Biochemist: A phenylalanine on a beta strand marks this site on our target, a DUF306 domain-containing protein from Myxococcia.

The target sequence is: MNQVTLEDTYWALLELNGKAITVSVNDKAPFLELSSKKASAFGFGGCNRFFGTYEATARSLSFGAMGATRMACPEGMGQEQELFTVLATTTRYEIHGSKLLLFADDEPLARFEARTKPE

The starting minibinder, 64 residues long, is: NKRRRREVFIVIVSVEFKGRKYEFVFPFAPAKGISRKEAQRISEEVLEDEMATGEMDEIVKDYR

Predicted structure:
Amino acid sequence: MNQVTLEDTYWALLELNGKAITVSVNDKAPFLELSSKKASAFGFGGCNRFFGTYEATARSLSFGAMGATRMACPEGMGQEQELFTVLATTTRYEIHGSKLLLFADDEPLARFEARTKPE
Amino acid sequence: NKRRRREVFIVIVSVEFKGRKYEFVFPFAPAKGISRKEAQRISEEVLEDEMATGEMDEIVKDYR
Repeated sequence: MNQVTLEDTYWALLELNGKAITVSVNDKAPFLELSSKKASAFGFGGCNRFFGTYEATARSLSFGAMGATRMACPEGMGQEQELFTVLATTTRYEIHGSKLLLFADDEPLARFEARTKPE
Repeated sequence: NKRRRREVFIVIVSVEFKGRKYEFVFPFAPAKGISRKEAQRISEEVLEDEMATGEMDEIVKDYR
């Protein structure tokens, strides 16, 4: 049985800065994925798609320049901006079972859960 | 443990791709020590790379 790994896993967002996120009905949930083949990060913040680079070791994680389109949506813009700030300030990660936790040093920033990527 | 409440600065880059203009937002944490000028250059480089690889179509497909 393979362990859940940081790379090549579909990470659905659960919490930002200690608060459960909200997802509007009929909206796609925010997610993050790190491609080991391309050494690139990408995902969805709730309104805009985002992409960039990352560097990771066994404990550290840093995202490079992360760009997102600049659409406006009727809901979720503050939550999306919070996610982008979390990604920009991440310095390390921990994986516990199917959960991914992101940190800025000792400060917990976000929690994700591994899920099967929709076909 | 000092909380940095959304302490990022924003670089906005406008590009033209397949005849249409797009704006992209790049947040950077000041703690990384990168200057705004350097952040601008890196953001432009990342976008140029995406346009060259053909991945831009997927990134902008829902752009209004």

Structural biologist: Every structure and outcome here is a computed prediction, with no binding measured. Each step mutates the incumbent, the best binder so far.

Biochemist: What comes of glutamate in place of Arg3 and serine in place of Phe26?

Structural biologist: Predicted binding is greatly reduced. Phe26, on the binder's second strand, lies against target Ala65, Met66 and Gly67, whereas serine offers just a hydrogen bond to the Met66 backbone. Loop position 3 makes no lasting contact, so the lost ring is the likelier cause.

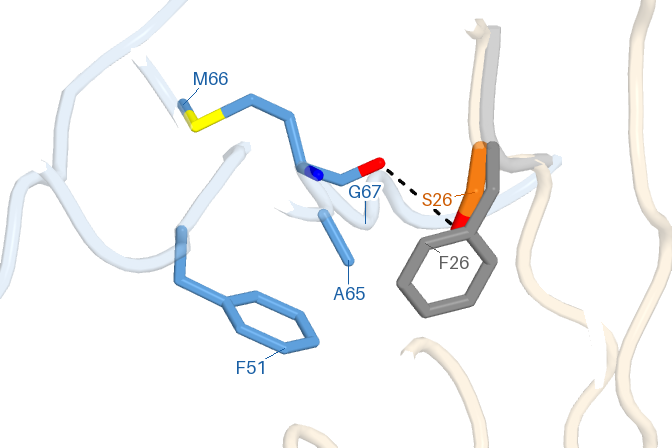
Serine (new, orange) in place of Phe26 (old, gray), with target Phe51, Ala65, Met66 and Gly67 in blue. Only one of the repeated predictions is pictured each time, with dashes for its possible hydrogen bonds; the text goes by what most predictions agree on, which may be fewer bonds.

Biochemist: And histidine in place of Phe28, phenylalanine in place of Leu47 and isoleucine in place of Glu55?

Structural biologist: That ranks far lower. Position 28 loosens from target Ala65, and 47 from target Phe51. Ile55 reaches Phe51 but gives up a salt bridge to target Lys38, and the binder shifts. Disrupted hydrophobic packing may be responsible, though no mutation is isolated.

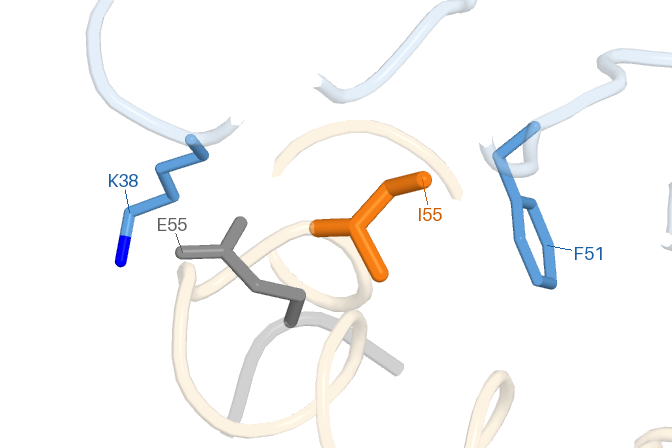
Isoleucine in place of Glu55, with target Lys38 and Phe51.

Biochemist: How about isoleucine in place of Val8 and aspartate in place of Glu58?

Structural biologist: Predicted binding is essentially unchanged, so the incumbent stays. Both mutations are conservative: position 8, on the first strand, still rests on target Thr85, while 58, on the second helix, trades its salt bridge with target Arg49 for a backbone hydrogen bond.

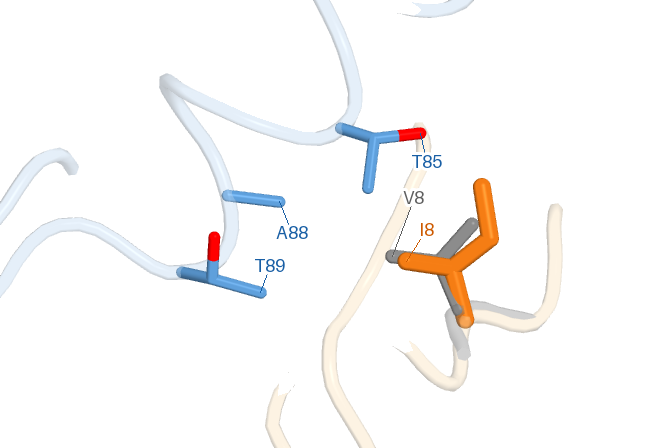
Isoleucine in place of Val8, with target Thr85, Ala88 and Thr89.

Biochemist: Phenylalanine in place of Glu50, with asparagine in place of Tyr63?

Structural biologist: It ranks about level and is set aside. Phe50, on the first helix, keeps target Phe51 and adds Phe42, but loop residue Asn63 largely lets go of target Thr69 and Met71. The binder shifts, and gains may offset losses.

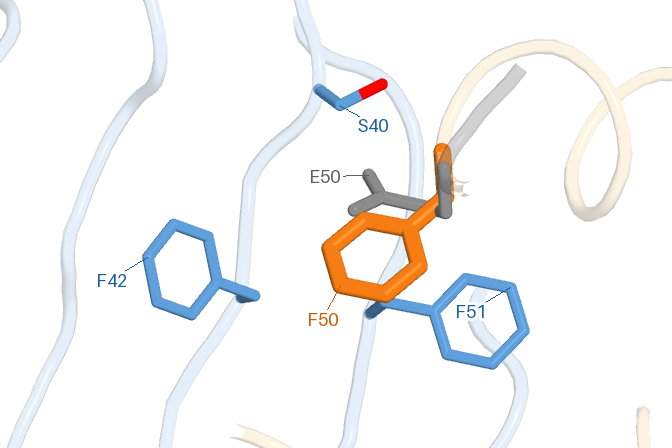
Phenylalanine in place of Glu50, with target Ser40, Phe42 and Phe51, the old binder overlaid on the new pose.

Biochemist: What about lysine in place of Ile12 and glutamine in place of Leu47?

Structural biologist: A far poorer predicted binder results, with no reliable placement. In the incumbent, Ile12 leans on target Arg70 and Leu47 on target Phe51. Lysine could repel the arginine, and polar glutamine probably suits the ring less well.

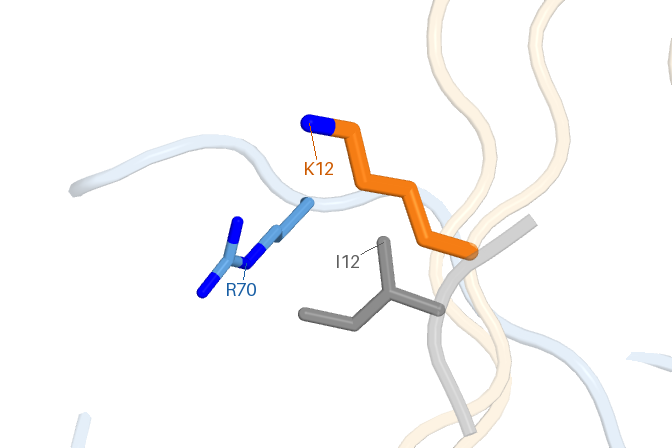
Lysine in place of Ile12, overlaid on the earlier pose beside target Arg70.

Biochemist: Methionine in place of Arg6 and alanine in place of Phe24?

Structural biologist: The predicted effect is strongly negative, and the pose becomes uncertain. Arg6 only grazes the target, but Phe24, on the second strand, nestles against target Phe51, Ala68 and Thr69. Alanine's methyl group presumably cannot fill that space.

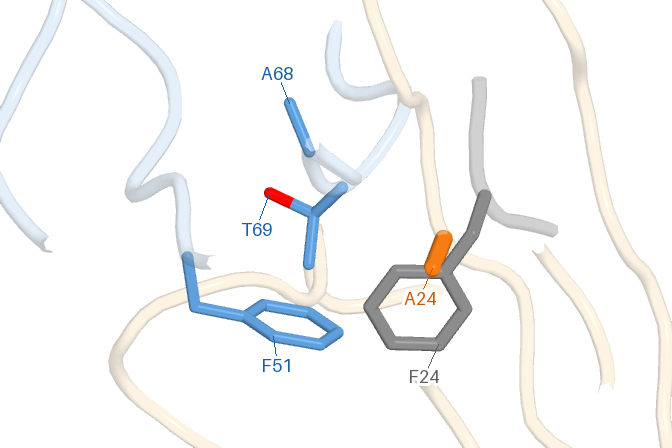
Alanine in place of Phe24, overlaid on the earlier pose with target Phe51, Ala68 and Thr69.

Biochemist: And arginine in place of Phe24 with valine in place of Phe26?

Structural biologist: This step ranks far lower, with no trustworthy pose. Both rings covering the target's Ala65 to Thr69 stretch are gone, and a charged chain and a short branched one seem poor substitutes.

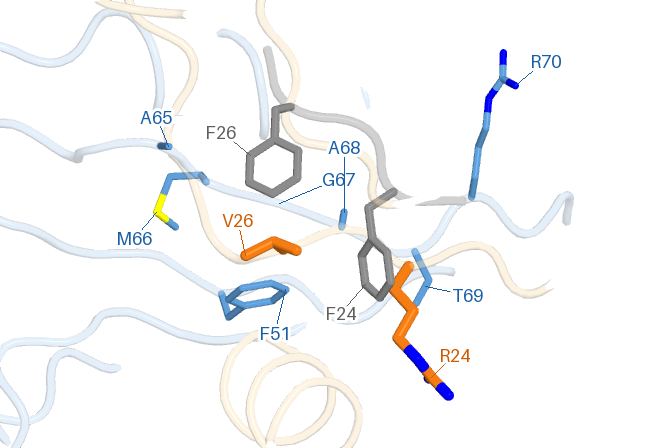
Arginine in place of Phe24 and valine in place of Phe26, overlaid on the earlier pose with target Phe51 and Ala65 through Arg70.

Biochemist: What follows from valine in place of Ile42 and arginine in place of Glu55?

Structural biologist: Predicted binding is improved, making this the incumbent. Val42, on the first helix, settles against target Ala65, which isoleucine only brushes. Arg55, however, replaces the salt bridge to target Lys38 with neighboring positive charges. Binder Lys32 also moves toward target Thr89 and Thr90. The contacts don't clearly explain the gain.

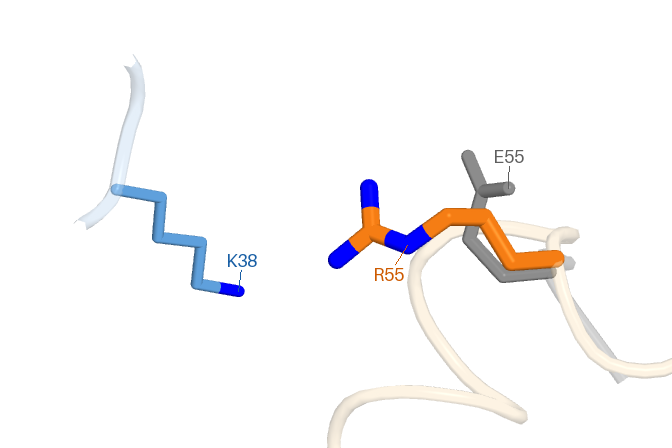
Arginine in place of Glu55, with target Lys38.

Biochemist: Then glutamate in place of Lys32 and leucine in place of Ile59?

Structural biologist: It is a poorer predicted binder. Lys32 reaches from a loop to hydrogen-bond with target Ser62 and the backbone of Ala88 and Thr90; glutamate holds none of these. Leu59 retains target Phe51, so I suspect position 32: lysine can donate hydrogen bonds to backbone carbonyls, and a carboxylate cannot.

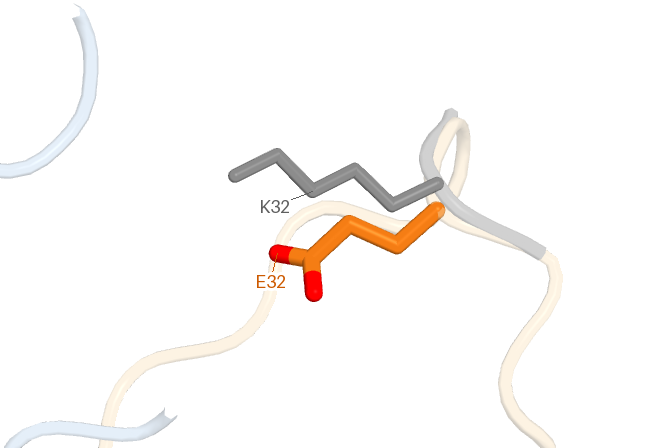
Glutamate in place of Lys32, the old binder overlaid on the new pose, with no target residue near enough to draw.

Biochemist: Isoleucine in place of Val8, now with phenylalanine in place of Pro27?

Structural biologist: The predicted effect is neutral, and neither is kept. Ile8 sits closer against target Thr85. Phe27, which has the amide hydrogen proline lacks, pairs backbone to backbone with target Met66 while still touching Phe84. Extra contacts need not raise the ranking.

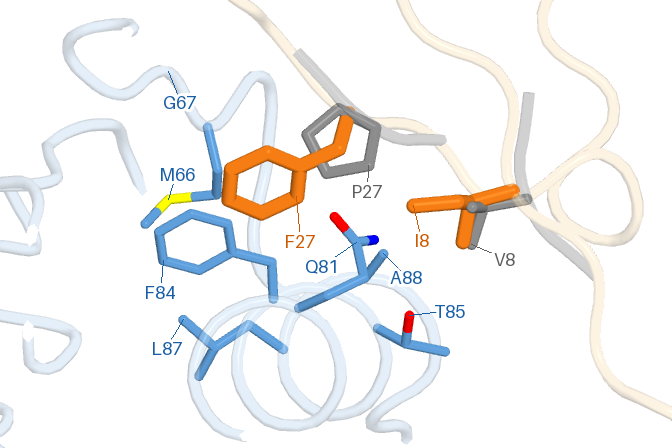
Phenylalanine in place of Pro27 and isoleucine in place of Val8, with target Met66, Phe84 and Thr85.

Biochemist: What about phenylalanine in place of Pro27, arginine in place of Val42 and valine in place of Glu50?

Structural biologist: That ranks higher, and all three join the incumbent. Phe27 again bonds to the target's Met66 backbone, while Arg42 eases away from target Ala65. Val50 keeps the contact with target Phe51, plausibly helping by removing a charge beside that ring. No single mutation can take the credit.

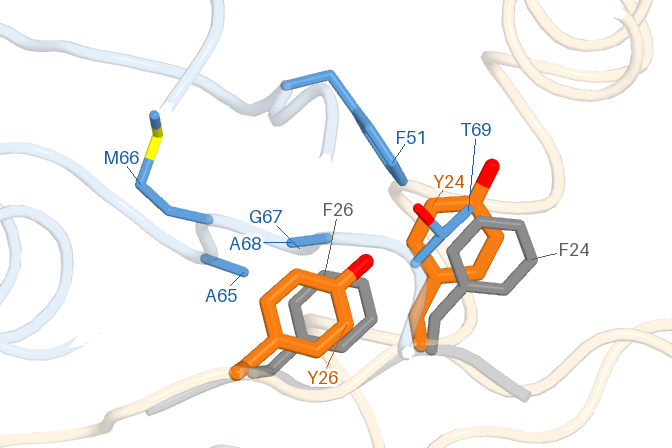
Tyrosine in place of Phe24 and Phe26, overlaid on the earlier pose with target Phe51 and Ala65 through Thr69.

Biochemist: One step comes just before that, made on the previous incumbent: glycine in place of Arg5, with tyrosine in place of both Phe24 and Phe26. How does it fare?

Structural biologist: Predicted binding is sharply reduced, and no dependable pose emerges. Arg5 has no stable contact, whereas both rings touch target Phe51. Their added hydroxyls may be crowded, or buried without partners. These mutations are dropped, and the design with Phe27, Arg42 and Val50 goes forward.

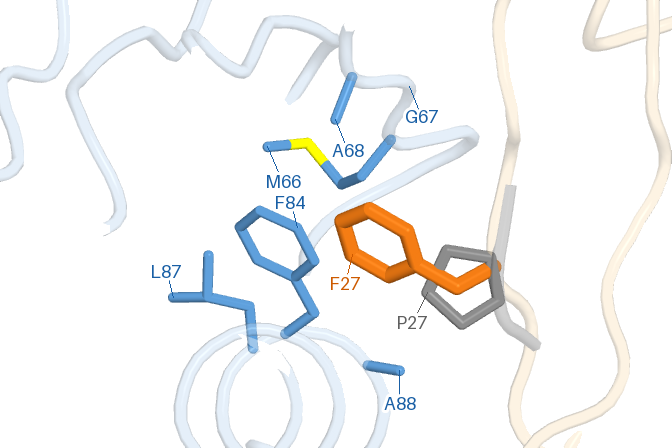
Phenylalanine in place of Pro27, with target Met66, Gly67, Phe84 and Ala88.

Biochemist: From there, proline in place of Phe27 and glutamate in place of Arg55?

Structural biologist: Predicted binding is about unchanged, so the incumbent stands. Proline loses the bond to target Met66 but keeps Phe84, and Glu55 exchanges a hydrogen bond to target Ser40 for the Lys38 salt bridge. Since both reversions are tolerated together, positions 42 and 50 may account for the earlier gains.

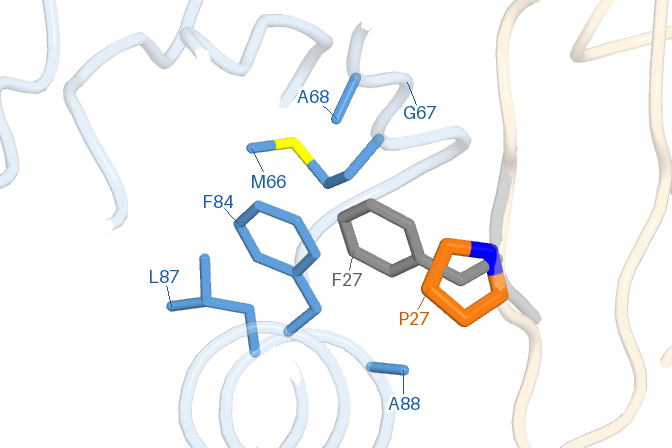
Proline in place of Phe27, with target Met66, Phe84 and Ala88.

Biochemist: Lysine in place of Arg4, with tyrosine in place of both Arg6 and Ser43?

Structural biologist: The predicted effect is negative. Positions 4 and 43 stay at the fringe. Tyr6 lies against target Thr89 and Ala104 but forfeits arginine's hydrogen bond to target Asn17 and salt bridge to Glu107, which may explain the drop.

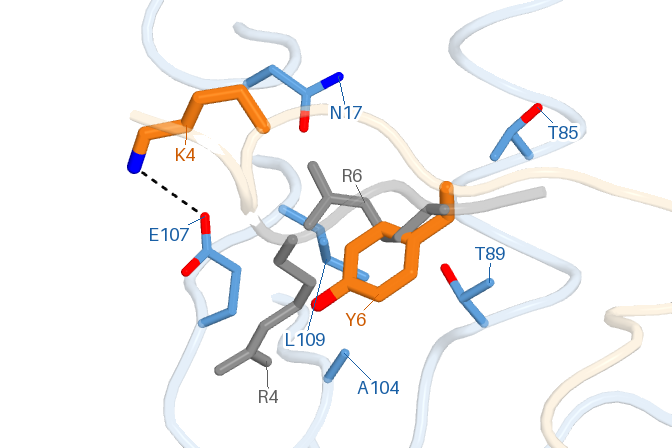
Tyrosine in place of Arg6 and lysine in place of Arg4, with target Asn17, Thr89, Ala104 and Glu107.

Biochemist: And histidine in place of Phe17, glutamine in place of Val25 and proline in place of Phe27?

Structural biologist: It ranks alongside the incumbent, which remains. Position 17 makes no lasting contact, and Pro27 again loses target Met66. Gln25 adds contacts with target Thr69 and Phe84 and preserves the bond to Ala68, which runs between main chains and so may tolerate different side chains.

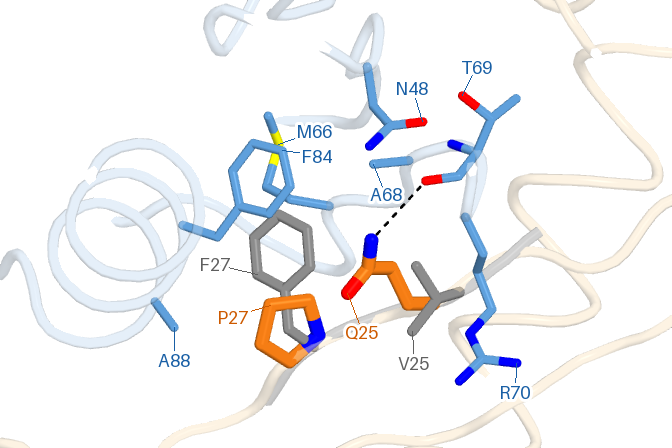
Glutamine in place of Val25 and proline in place of Phe27, with target Met66, Ala68, Thr69, Arg70 and Phe84.

Biochemist: Glycine in place of Ser43, tyrosine in place of Thr53 and tryptophan in place of Arg55?

Structural biologist: Predicted binding holds steady, and none is adopted. Gly43 loses a faint touch on target Ala65, Tyr53 leans on target Lys38, and Trp55 covers target Ser40 and Phe42 instead of hydrogen-bonding to Ser40. Aromatic bulk here seems to add little.

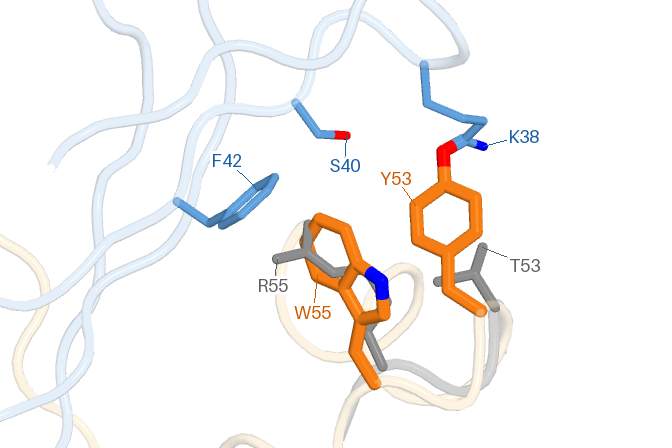
Tryptophan in place of Arg55 and tyrosine in place of Thr53, with target Lys38, Ser40 and Phe42.

Biochemist: What of isoleucine in place of Val8 with lysine in place of Pro30?

Structural biologist: This is a better predicted binder and becomes the incumbent. Position 8 meets target Thr85 either way, and loop position 30 has no persistent contact, so the interface offers no explanation. Ile8 appears in two neutral steps, which hints at Lys30 without isolating it.

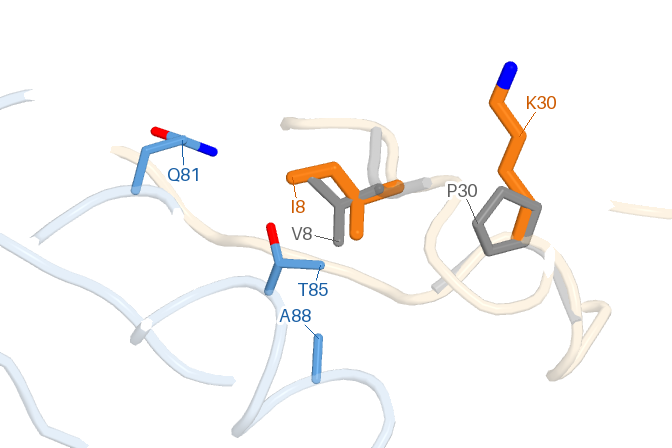
Isoleucine in place of Val8 and lysine in place of Pro30, with target Gln81, Thr85 and Ala88.

Biochemist: Which design is best overall?

Structural biologist: This incumbent, carrying Ile8, Phe27, Lys30, Arg42, Val50 and Arg55. It ranks far higher than the start, with a confidently predicted interface.

Its sequence is: NKRRRREIFIVIVSVEFKGRKYEFVFFFAKAKGISRKEAQRRSEEVLEDVMATGRMDEIVKDYR

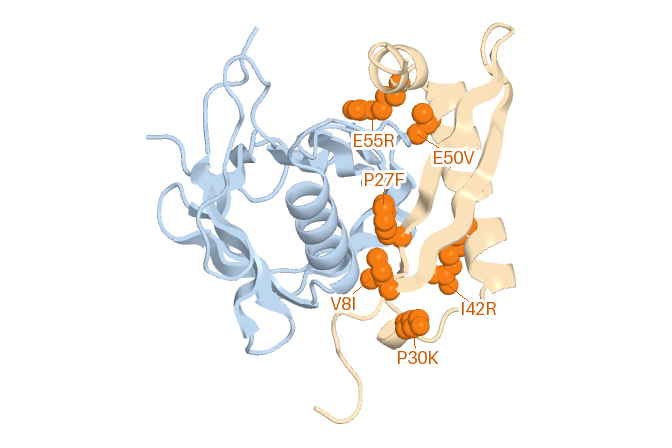
The final complex, with the target pale blue, the binder pale orange and side chains that differ from the start as orange spheres.

Biochemist: So what does this target want from a binder?

Structural biologist: The predictions favor a strand that pairs with the target backbone at Ala68 and presents phenylalanines at binder positions 24 and 26. Those rings and binder Val46, Leu47, Val50 and Ile59 form a hydrophobic cluster around target Phe51. Farther out, they favor lysine at 32 to donate hydrogen bonds and arginine at 6 facing target Glu107. The best design also keeps acidic partners for target Arg49 and Arg70. Binder positions 25, 27 and 55 appear permissive.

Although the mutations come in groups, the predictions argue against small, charged or hydroxyl-bearing replacements for Phe24 and Phe26, polar residues at 12 and 47, and an acid at 32.